A nanobody against Flavobacterium hexulose-6-phosphate synthase

An arginine, set on a strand beside a helix bearing tyrosine, isoleucine and aspartate, marked the binding site on hexulose-6-phosphate synthase from Flavobacterium sp. The target sequence may represent only one domain, and the binder was a 126-residue nanobody. Nothing was measured experimentally, and all structures and binding effects here were computational predictions.

Target sequence: MDYIINIIGTTWDEMLKVLNYFGFEQFAQGKTGGSRRKFINKEKQIISLHEPHPQKVLRLYQLDIIIDYLKL

Starting nanobody: EVQLLESGGGLVQAGDSLRLSCAASGRTFSNDIMGWFRQAPGKEREFVAAILANGRNTYYADSVKGRFTISRDNAKNTVYLQMNSLKPEDTAIYYCAALLGGNVDIYDWVDDDTYWGQGTQVTVSS

In silico complex, binder last:
Amino acid sequence: MDYIINIIGTTWDEMLKVLNYFGFEQFAQGKTGGSRRKFINKEKQIISLHEPHPQKVLRLYQLDIIIDYLKL
Amino acid sequence: EVQLLESGGGLVQAGDSLRLSCAASGRTFSNDIMGWFRQAPGKEREFVAAILANGRNTYYADSVKGRFTISRDNAKNTVYLQMNSLKPEDTAIYYCAALLGGNVDIYDWVDDDTYWGQGTQVTVSS
């Protein structure tokens, strides 16, 4: 748990690495655009979030939601 | 059919307390984020509170911090809002809402990921 929090840390690129480690790949969900990105794993769990701009820094509460959703 | 049904609204005086309940049916929301929004006449619907599936992480609008408490009972598929020290400014229709748990932007409840209740009226007289 603490290790994953440290990895997710501060940037979008770090989040992508963590999502890929847990088997998530970016998923195209129709033609809806904007900064929202959706990821799906083989268990059909979906994670959805805006790519942060301009800082590309995630907020701490978002990590809490991911940890809770994945039961880590 | 998925339904969120709010109860506990009514007419009270300033300084009073009310407890809202939201019973969910047609789907288990124990892995989803639950929340409350409100809409006063002539205003846009605004965020009030949210609680994660774990029942411990909570988030509040600044206008209600210290007065309102969100809680949930996953076994009953129910979320609560305890409203203390009510003010006339709290007068609104209160909506229960559920956000699919994988959405991590809790301040942007998009309709595609959100179930909404019908609302319950809370009126606070001075």
């Amino acid at each position: 748990m603490d290790y994953i929090i440290n990895i997710i840390g501060t940037t979008w690129d770090e989040m992508l690495k963590v999502l890929n480690y847990f088997g998530f790949e970016q998923f195209a969900q129709g033609k809806t655009g904007g900064s929202r990105r959706k990821f799906i794993n083989k268990e059909k769990q979906i994670i959805s979030l805006h790519e942060p701009h301009p800082q590309k820094v995630l907020r701490l509460y978002q990590l809490d939601i991911i940890i809770d959703y994945l039961k880590l | 059919e998925v339904q969120l049904l709010e109860s506990g609204g009514g007419l009270v005086q300033a300084g009073d307390s009310l407890r809202l309940s939201c019973a969910a049916s047609g789907r288990t929301f124990s892995n989803d984020i639950m929340g409350w929004f409100r809409q006063a006449p002539g205003k846009e619907r605004e965020f009030v509170a949210a609680i994660l599936a774990n029942g411990r992480n909570t988030y509040y609008a600044d206008s209600v911090k210290g007065r309102f408490t969100i809680s949930r009972d996953n076994a009953k598929n129910t979320v609560y809002l305890q409203m203390n020290s009510l003010k006339p400014e709290d007068t609104a229709i209160y909506y229960c809402a559920a956000l699919l748990g994988g959405n991590v932007d809790i301040y942007d409840w998009v309709d595609d990921d959100t179930y909404w209740g019908q609302g319950t009226q809370v009126t606070v007289s001075s």

Residues were numbered sequentially along each chain, without an antibody numbering scheme. The nanobody's CDR3 paired with the target strand at S48 and reached R36 and H50, while all three CDRs touched the helical stretch running from Y61 to Y69. Each trial mutated the nanobody and was compared with the baseline, the best design up to that point.

Trial 1 was G102->L in CDR3, where the glycine formed a backbone-to-backbone hydrogen bond with target S48. Predicted binding was reduced, and the mutant could not be placed reliably on the target. A side chain here would probably crowd the target around I46 and I47 and disturb the strand pairing.

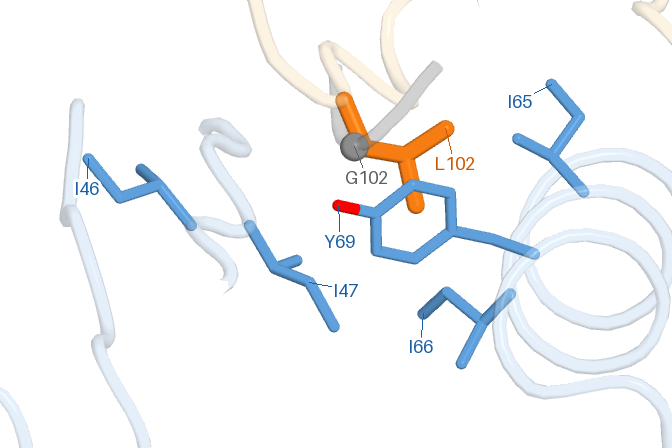
G102->L near target I46, I47, I65, I66 and Y69, with the old side chain in gray, the new one in orange and target residues in blue. Only one of the repeated predictions is pictured each time, with dashes for its possible hydrogen bonds; the description keeps to bonds found in a majority of the models.

Trial 2, N103->R, replaced a CDR3 asparagine that only grazed target R36, S48 and I65. Predicted binding was essentially unchanged, and the baseline stayed. The arginine sat near the like charge of R36, while nanobody Y59 gained a hydrogen bond to target D64. The two effects may have offset each other.

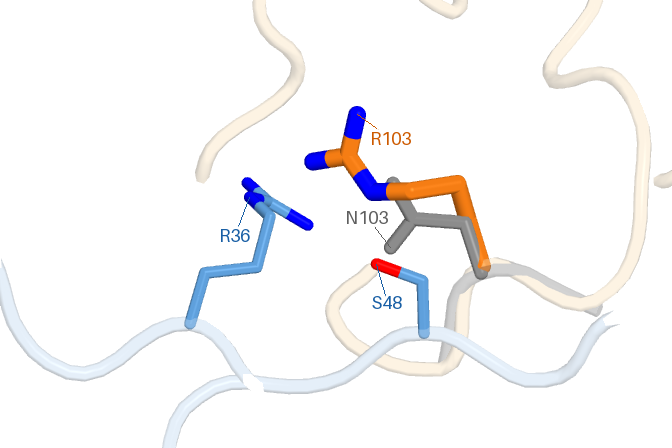
N103->R with target R36 and S48.

In trial 3, D108->L removed a CDR3 aspartate that hydrogen-bonded to target H50. Predicted affinity was about the same, so the mutation was not kept. The leucine rested against H50 instead, suggesting that the hydrogen bond was replaceable.

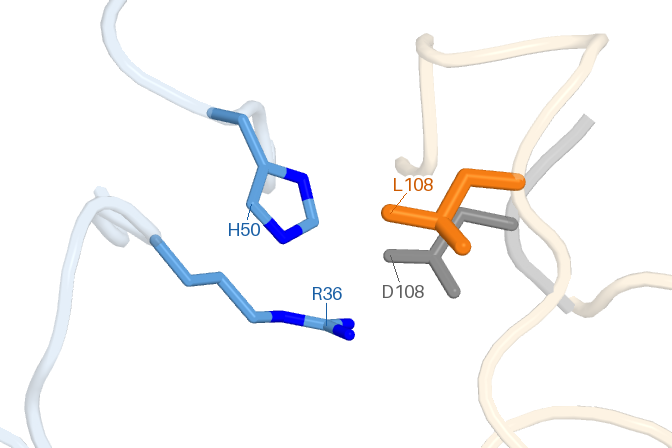
D108->L beside target R36 and H50.

Trial 4 combined G102->N + Y107->L + D108->N in CDR3. The original residues paired with the target's S48 backbone, lay against Y61 and hydrogen-bonded to H50, respectively. The combination was computed to be unfavorable, and its position on the target was uncertain. Loss of the glycine was a plausible cause, given trial 1, but the mutations were not separated.

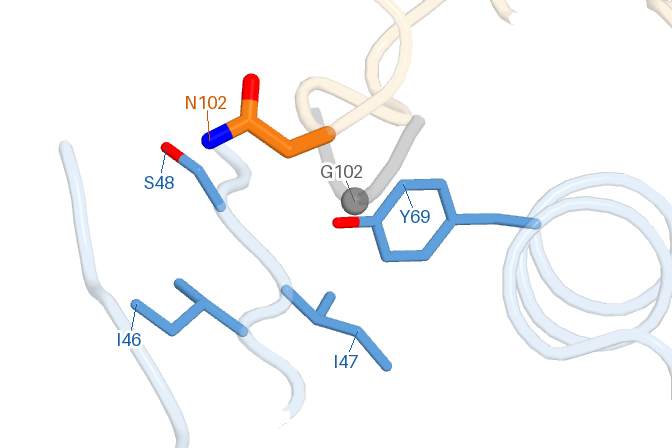
G102->N among target I46, I47, S48 and Y69.

Trial 5 made Y59->D in CDR2, where the tyrosine packed against target Y61. This variant was predicted to bind worse and yielded no dependable model of the complex. Aspartate gave up the aromatic surface and would have brought negative charge near target D64, either of which could have mattered.

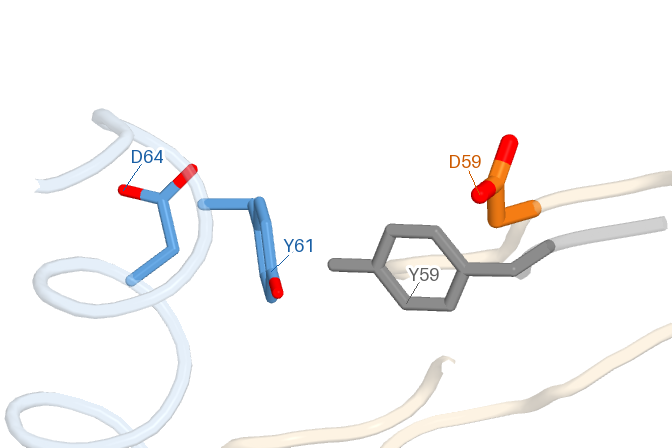
Y59->D next to target Y61 and D64.

Trial 6 was D105->Y. This CDR3 aspartate formed a salt bridge with target R36, hydrogen-bonded to Q62 and the H50 backbone, and packed against L49 and H50. Predicted affinity was lower, with no clear binding arrangement. A bulky, neutral ring was presumably a poor substitute for a carboxylate in this polar cluster.

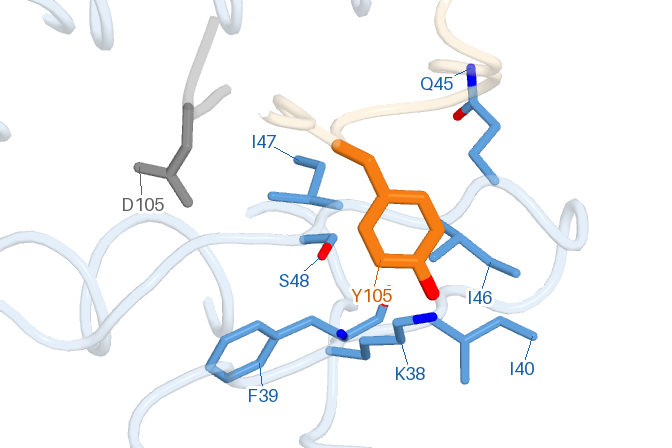
D105->Y laid onto the earlier design's pose, with target K38, F39, I40, Q45, I46, I47 and S48.

Trial 7 tested I33->V + N103->D + V104->G. I33 in CDR1 touched target I65, and N103 made only marginal contact. V104 paired with the S48 backbone and nestled among target L49, Q62, I65 and I66. Predicted binding was reduced, and the complex could not be modelled with confidence. Lost packing and a more flexible CDR3 were possible reasons, though no single mutation could be blamed.

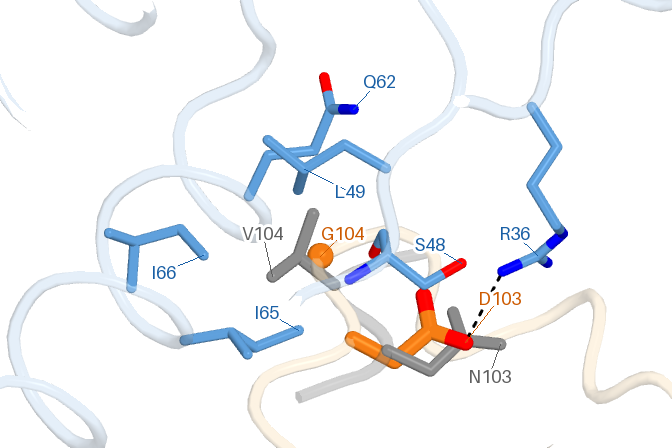
V104->G and N103->D with target R36, S48, L49, Q62, I65 and I66.

Trial 8, G102->P, returned to the glycine paired with target S48. It was computed to be unfavorable and gave no reliable placement. Proline adds bulk, restricts the backbone and lacks an amide hydrogen. Together with the leucine and asparagine variants, this suggested that the position needed glycine's small size or conformational freedom.

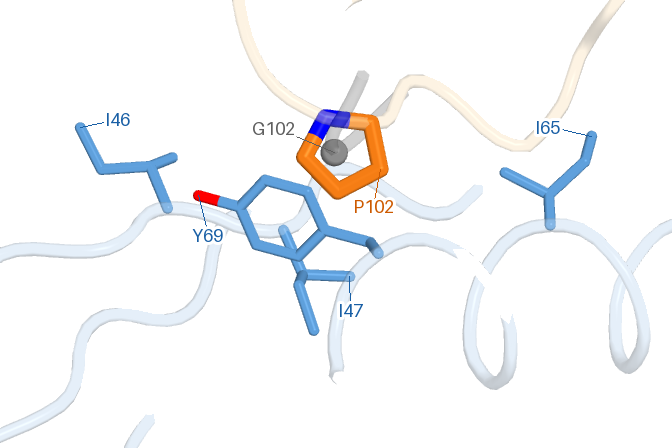
G102->P near target I46, I47, I65 and Y69.

Trial 9 introduced N57->D + D105->S + Y107->H. N57 in CDR2 lightly brushed target D64, D105 engaged R36, H50 and Q62, and Y107 leaned on Y61. Predicted affinity was much lower, and the binding geometry was unresolved. Losing the salt bridge, shrinking the ring against Y61 and placing an acid near D64 could each have contributed.

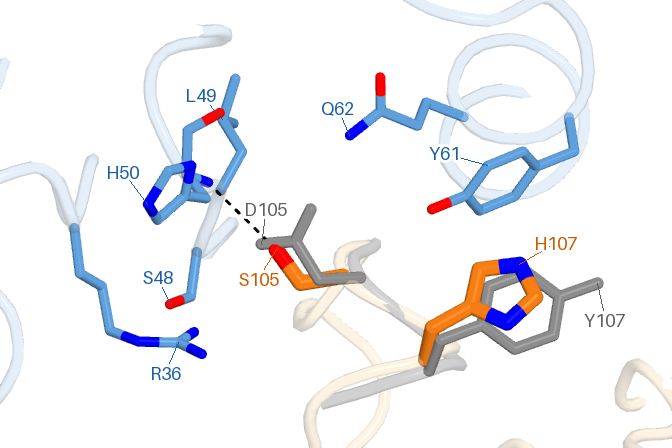
D105->S and Y107->H with target R36, S48, L49, H50, Y61 and Q62.

Trial 10 was L52->V + Y59->L + D108->P. L52 in CDR2 lay across target D64, I65 and D68, Y59 met Y61, and D108 bonded to H50. The variant was predicted to bind far worse, and no trustworthy complex emerged. The smaller CDR2 side chains may have covered the helix less well, and proline may have distorted CDR3.

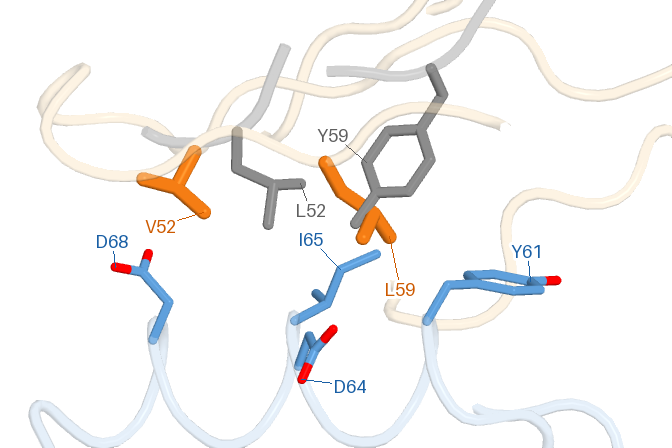
L52->V and Y59->L against target Y61, D64, I65 and D68.

Trial 11 made V104->T, at the valine that paired with target S48 and packed against L49, Q62, I65 and I66. Predicted binding was greatly improved, and this became the baseline. Threonine kept those contacts and added a hydrogen bond to the S48 backbone, although neighboring D105 lost its packing on L49 and H50 and its bond to the H50 backbone. The likely advantage was a hydroxyl that could satisfy the target's main chain within a valine-like shape.

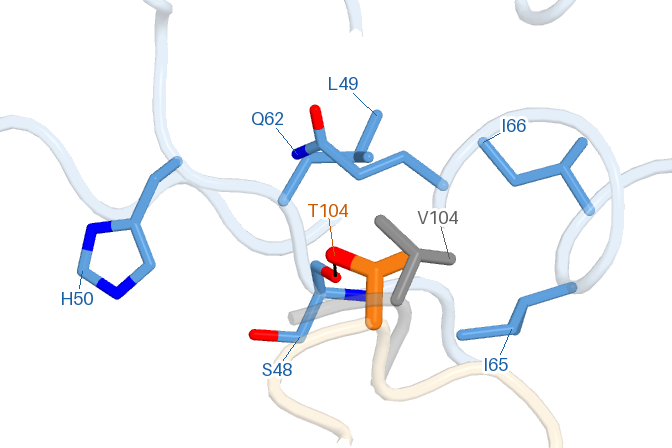
V104->T among target S48, L49, H50, Q62, I65 and I66.

Trial 12 combined D32->Y + A53->L + W109->A. Neither D32 in CDR1 nor W109 in CDR3 had a persistent target contact, while A53 in CDR2 hydrogen-bonded to target D68 through its backbone. Predicted affinity was higher, and all three mutations were carried forward. L53 kept the backbone bond, Y32 and A109 still made no lasting contact, and nanobody D113 gained a salt bridge with target R36. The mutated residues' own contacts did not explain the gain, which may have come from a change in loop shape.

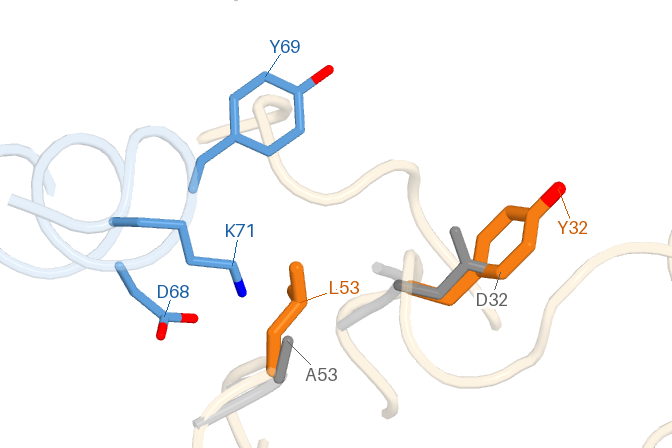
A53->L and D32->Y with target D68, Y69 and K71.

In trial 13, Y59->M replaced the tyrosine that packed on target Y61 and, in this baseline, also hydrogen-bonded to D64. Predicted binding was reduced. Methionine only skimmed Y61, D64 and I65. Elsewhere, nanobody D111 gained a salt bridge with target K38, and D113 lost its bridge with R36. As with aspartate and leucine, the result was consistent with a need for tyrosine's ring, and perhaps its hydroxyl.

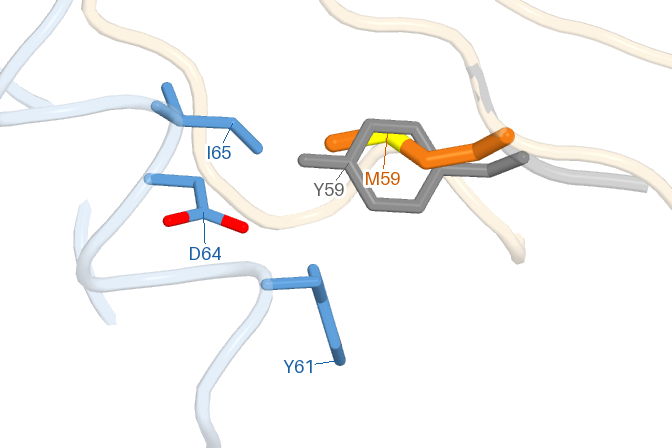
Y59->M beside target Y61, D64 and I65.

Trial 14 was T104->D. The threonine bonded to the target's S48 backbone through both its main chain and its side chain, and packed on L49, I65 and I66. The mutation was computed to be favorable and entered the baseline. D104 kept the strand pairing, formed a salt bridge with R36, hydrogen-bonded to Q62 and the H50 backbone, and packed on L49 and Q62, giving up I65 and I66. Nanobody N103 settled against S48, while D105 and D113 lost their bridges to R36 and D105 lost a hydrogen bond to H50. Position 104 had largely taken over the original role of D105, perhaps because a carboxylate was better placed on a residue already fixed by strand pairing.

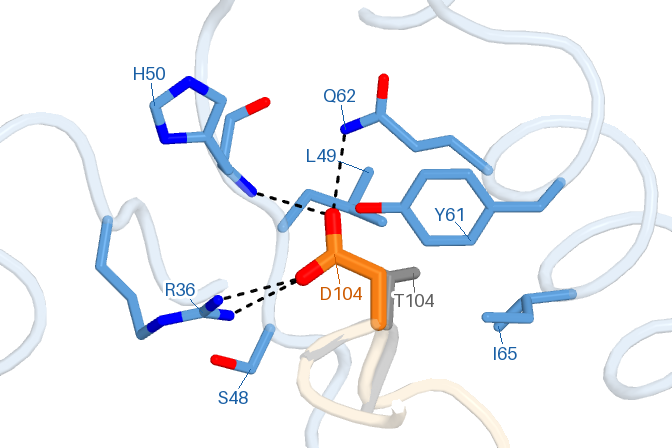
T104->D with target R36, S48, L49, H50, Y61, Q62 and I65.

Trial 15 tested G101->E + Y107->E + D111->R in CDR3. G101 had glancing contact with target I46 and Y69, Y107 packed on Y61, and D111 lay loosely by R36, K38 and S48. Predicted affinity was far lower, and the nanobody could not be positioned with any certainty. The glutamates would have faced largely nonpolar surfaces and the arginine a basic patch, but their individual effects were unknown.

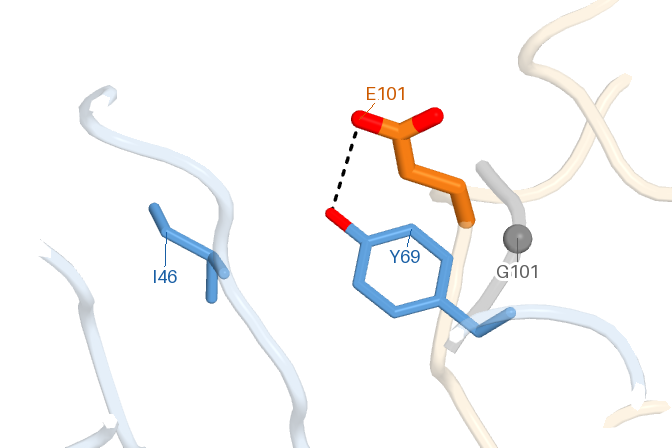
G101->E near target I46 and Y69.

Trial 16, D104->V, restored the starting residue in place of the aspartate that engaged target R36, S48, L49, H50 and Q62. The variant was predicted to bind much worse. Valine kept the S48 pairing, packed on L49, Q62, I65 and I66, and bonded to Q62 through its backbone, but the salt bridge was gone. D105 regained contact with L49 and H50, and N103 lost its packing on S48. This supported the inference that polar side-chain bonds at 104 mattered more than extra hydrophobic packing.

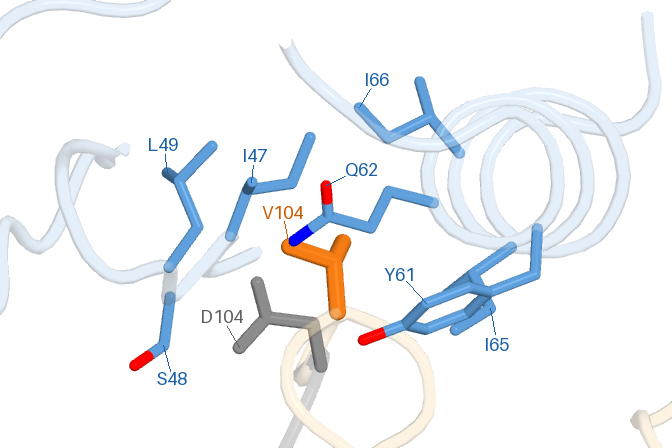
D104->V among target I47, S48, L49, Y61, Q62, I65 and I66.

The best design overall came from trial 14 and differed from the start by D32->Y + A53->L + V104->D + W109->A. It was predicted to bind far better than the starting nanobody, with a confidently modelled interface.

Final nanobody: EVQLLESGGGLVQAGDSLRLSCAASGRTFSNYIMGWFRQAPGKEREFVAAILLNGRNTYYADSVKGRFTISRDNAKNTVYLQMNSLKPEDTAIYYCAALLGGNDDIYDAVDDDTYWGQGTQVTVSS

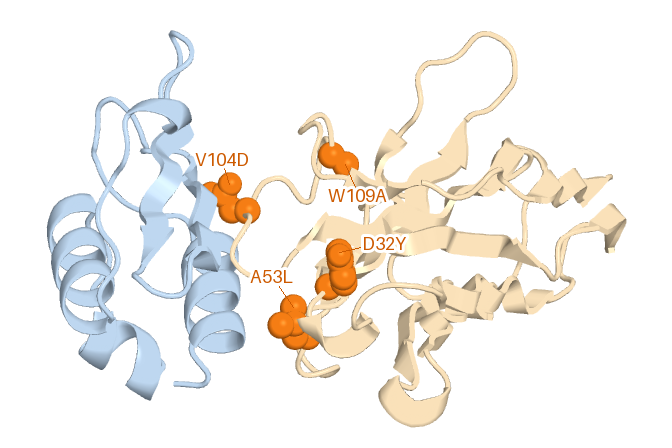
The whole final complex, with the target in pale blue, the nanobody in pale orange and side chains that differ from the start as orange spheres.

Overall, the predictions favored a CDR3 paired with the target's S48 backbone through positions 102 and 104, with glycine at 102. At 104 they favored a small polar side chain over valine: threonine to bond with the target backbone or, better still, aspartate to reach R36, H50 and Q62 together. On the helix, they favored tyrosine at nanobody position 59, against target Y61 and D64. The best design also retained I33, L52, I106 and Y107 over target Y61 and I65, and hydrogen bonds from L53 and N54 to target D68, although those contacts were not tested individually. Positions 103 and 108 each tolerated a substitution without predicted gain. The predictions argued against a side chain at 102, a non-aromatic residue at 59, and removal of the acid facing R36, whether it sat at 105 as in the start or at 104 as in the final design.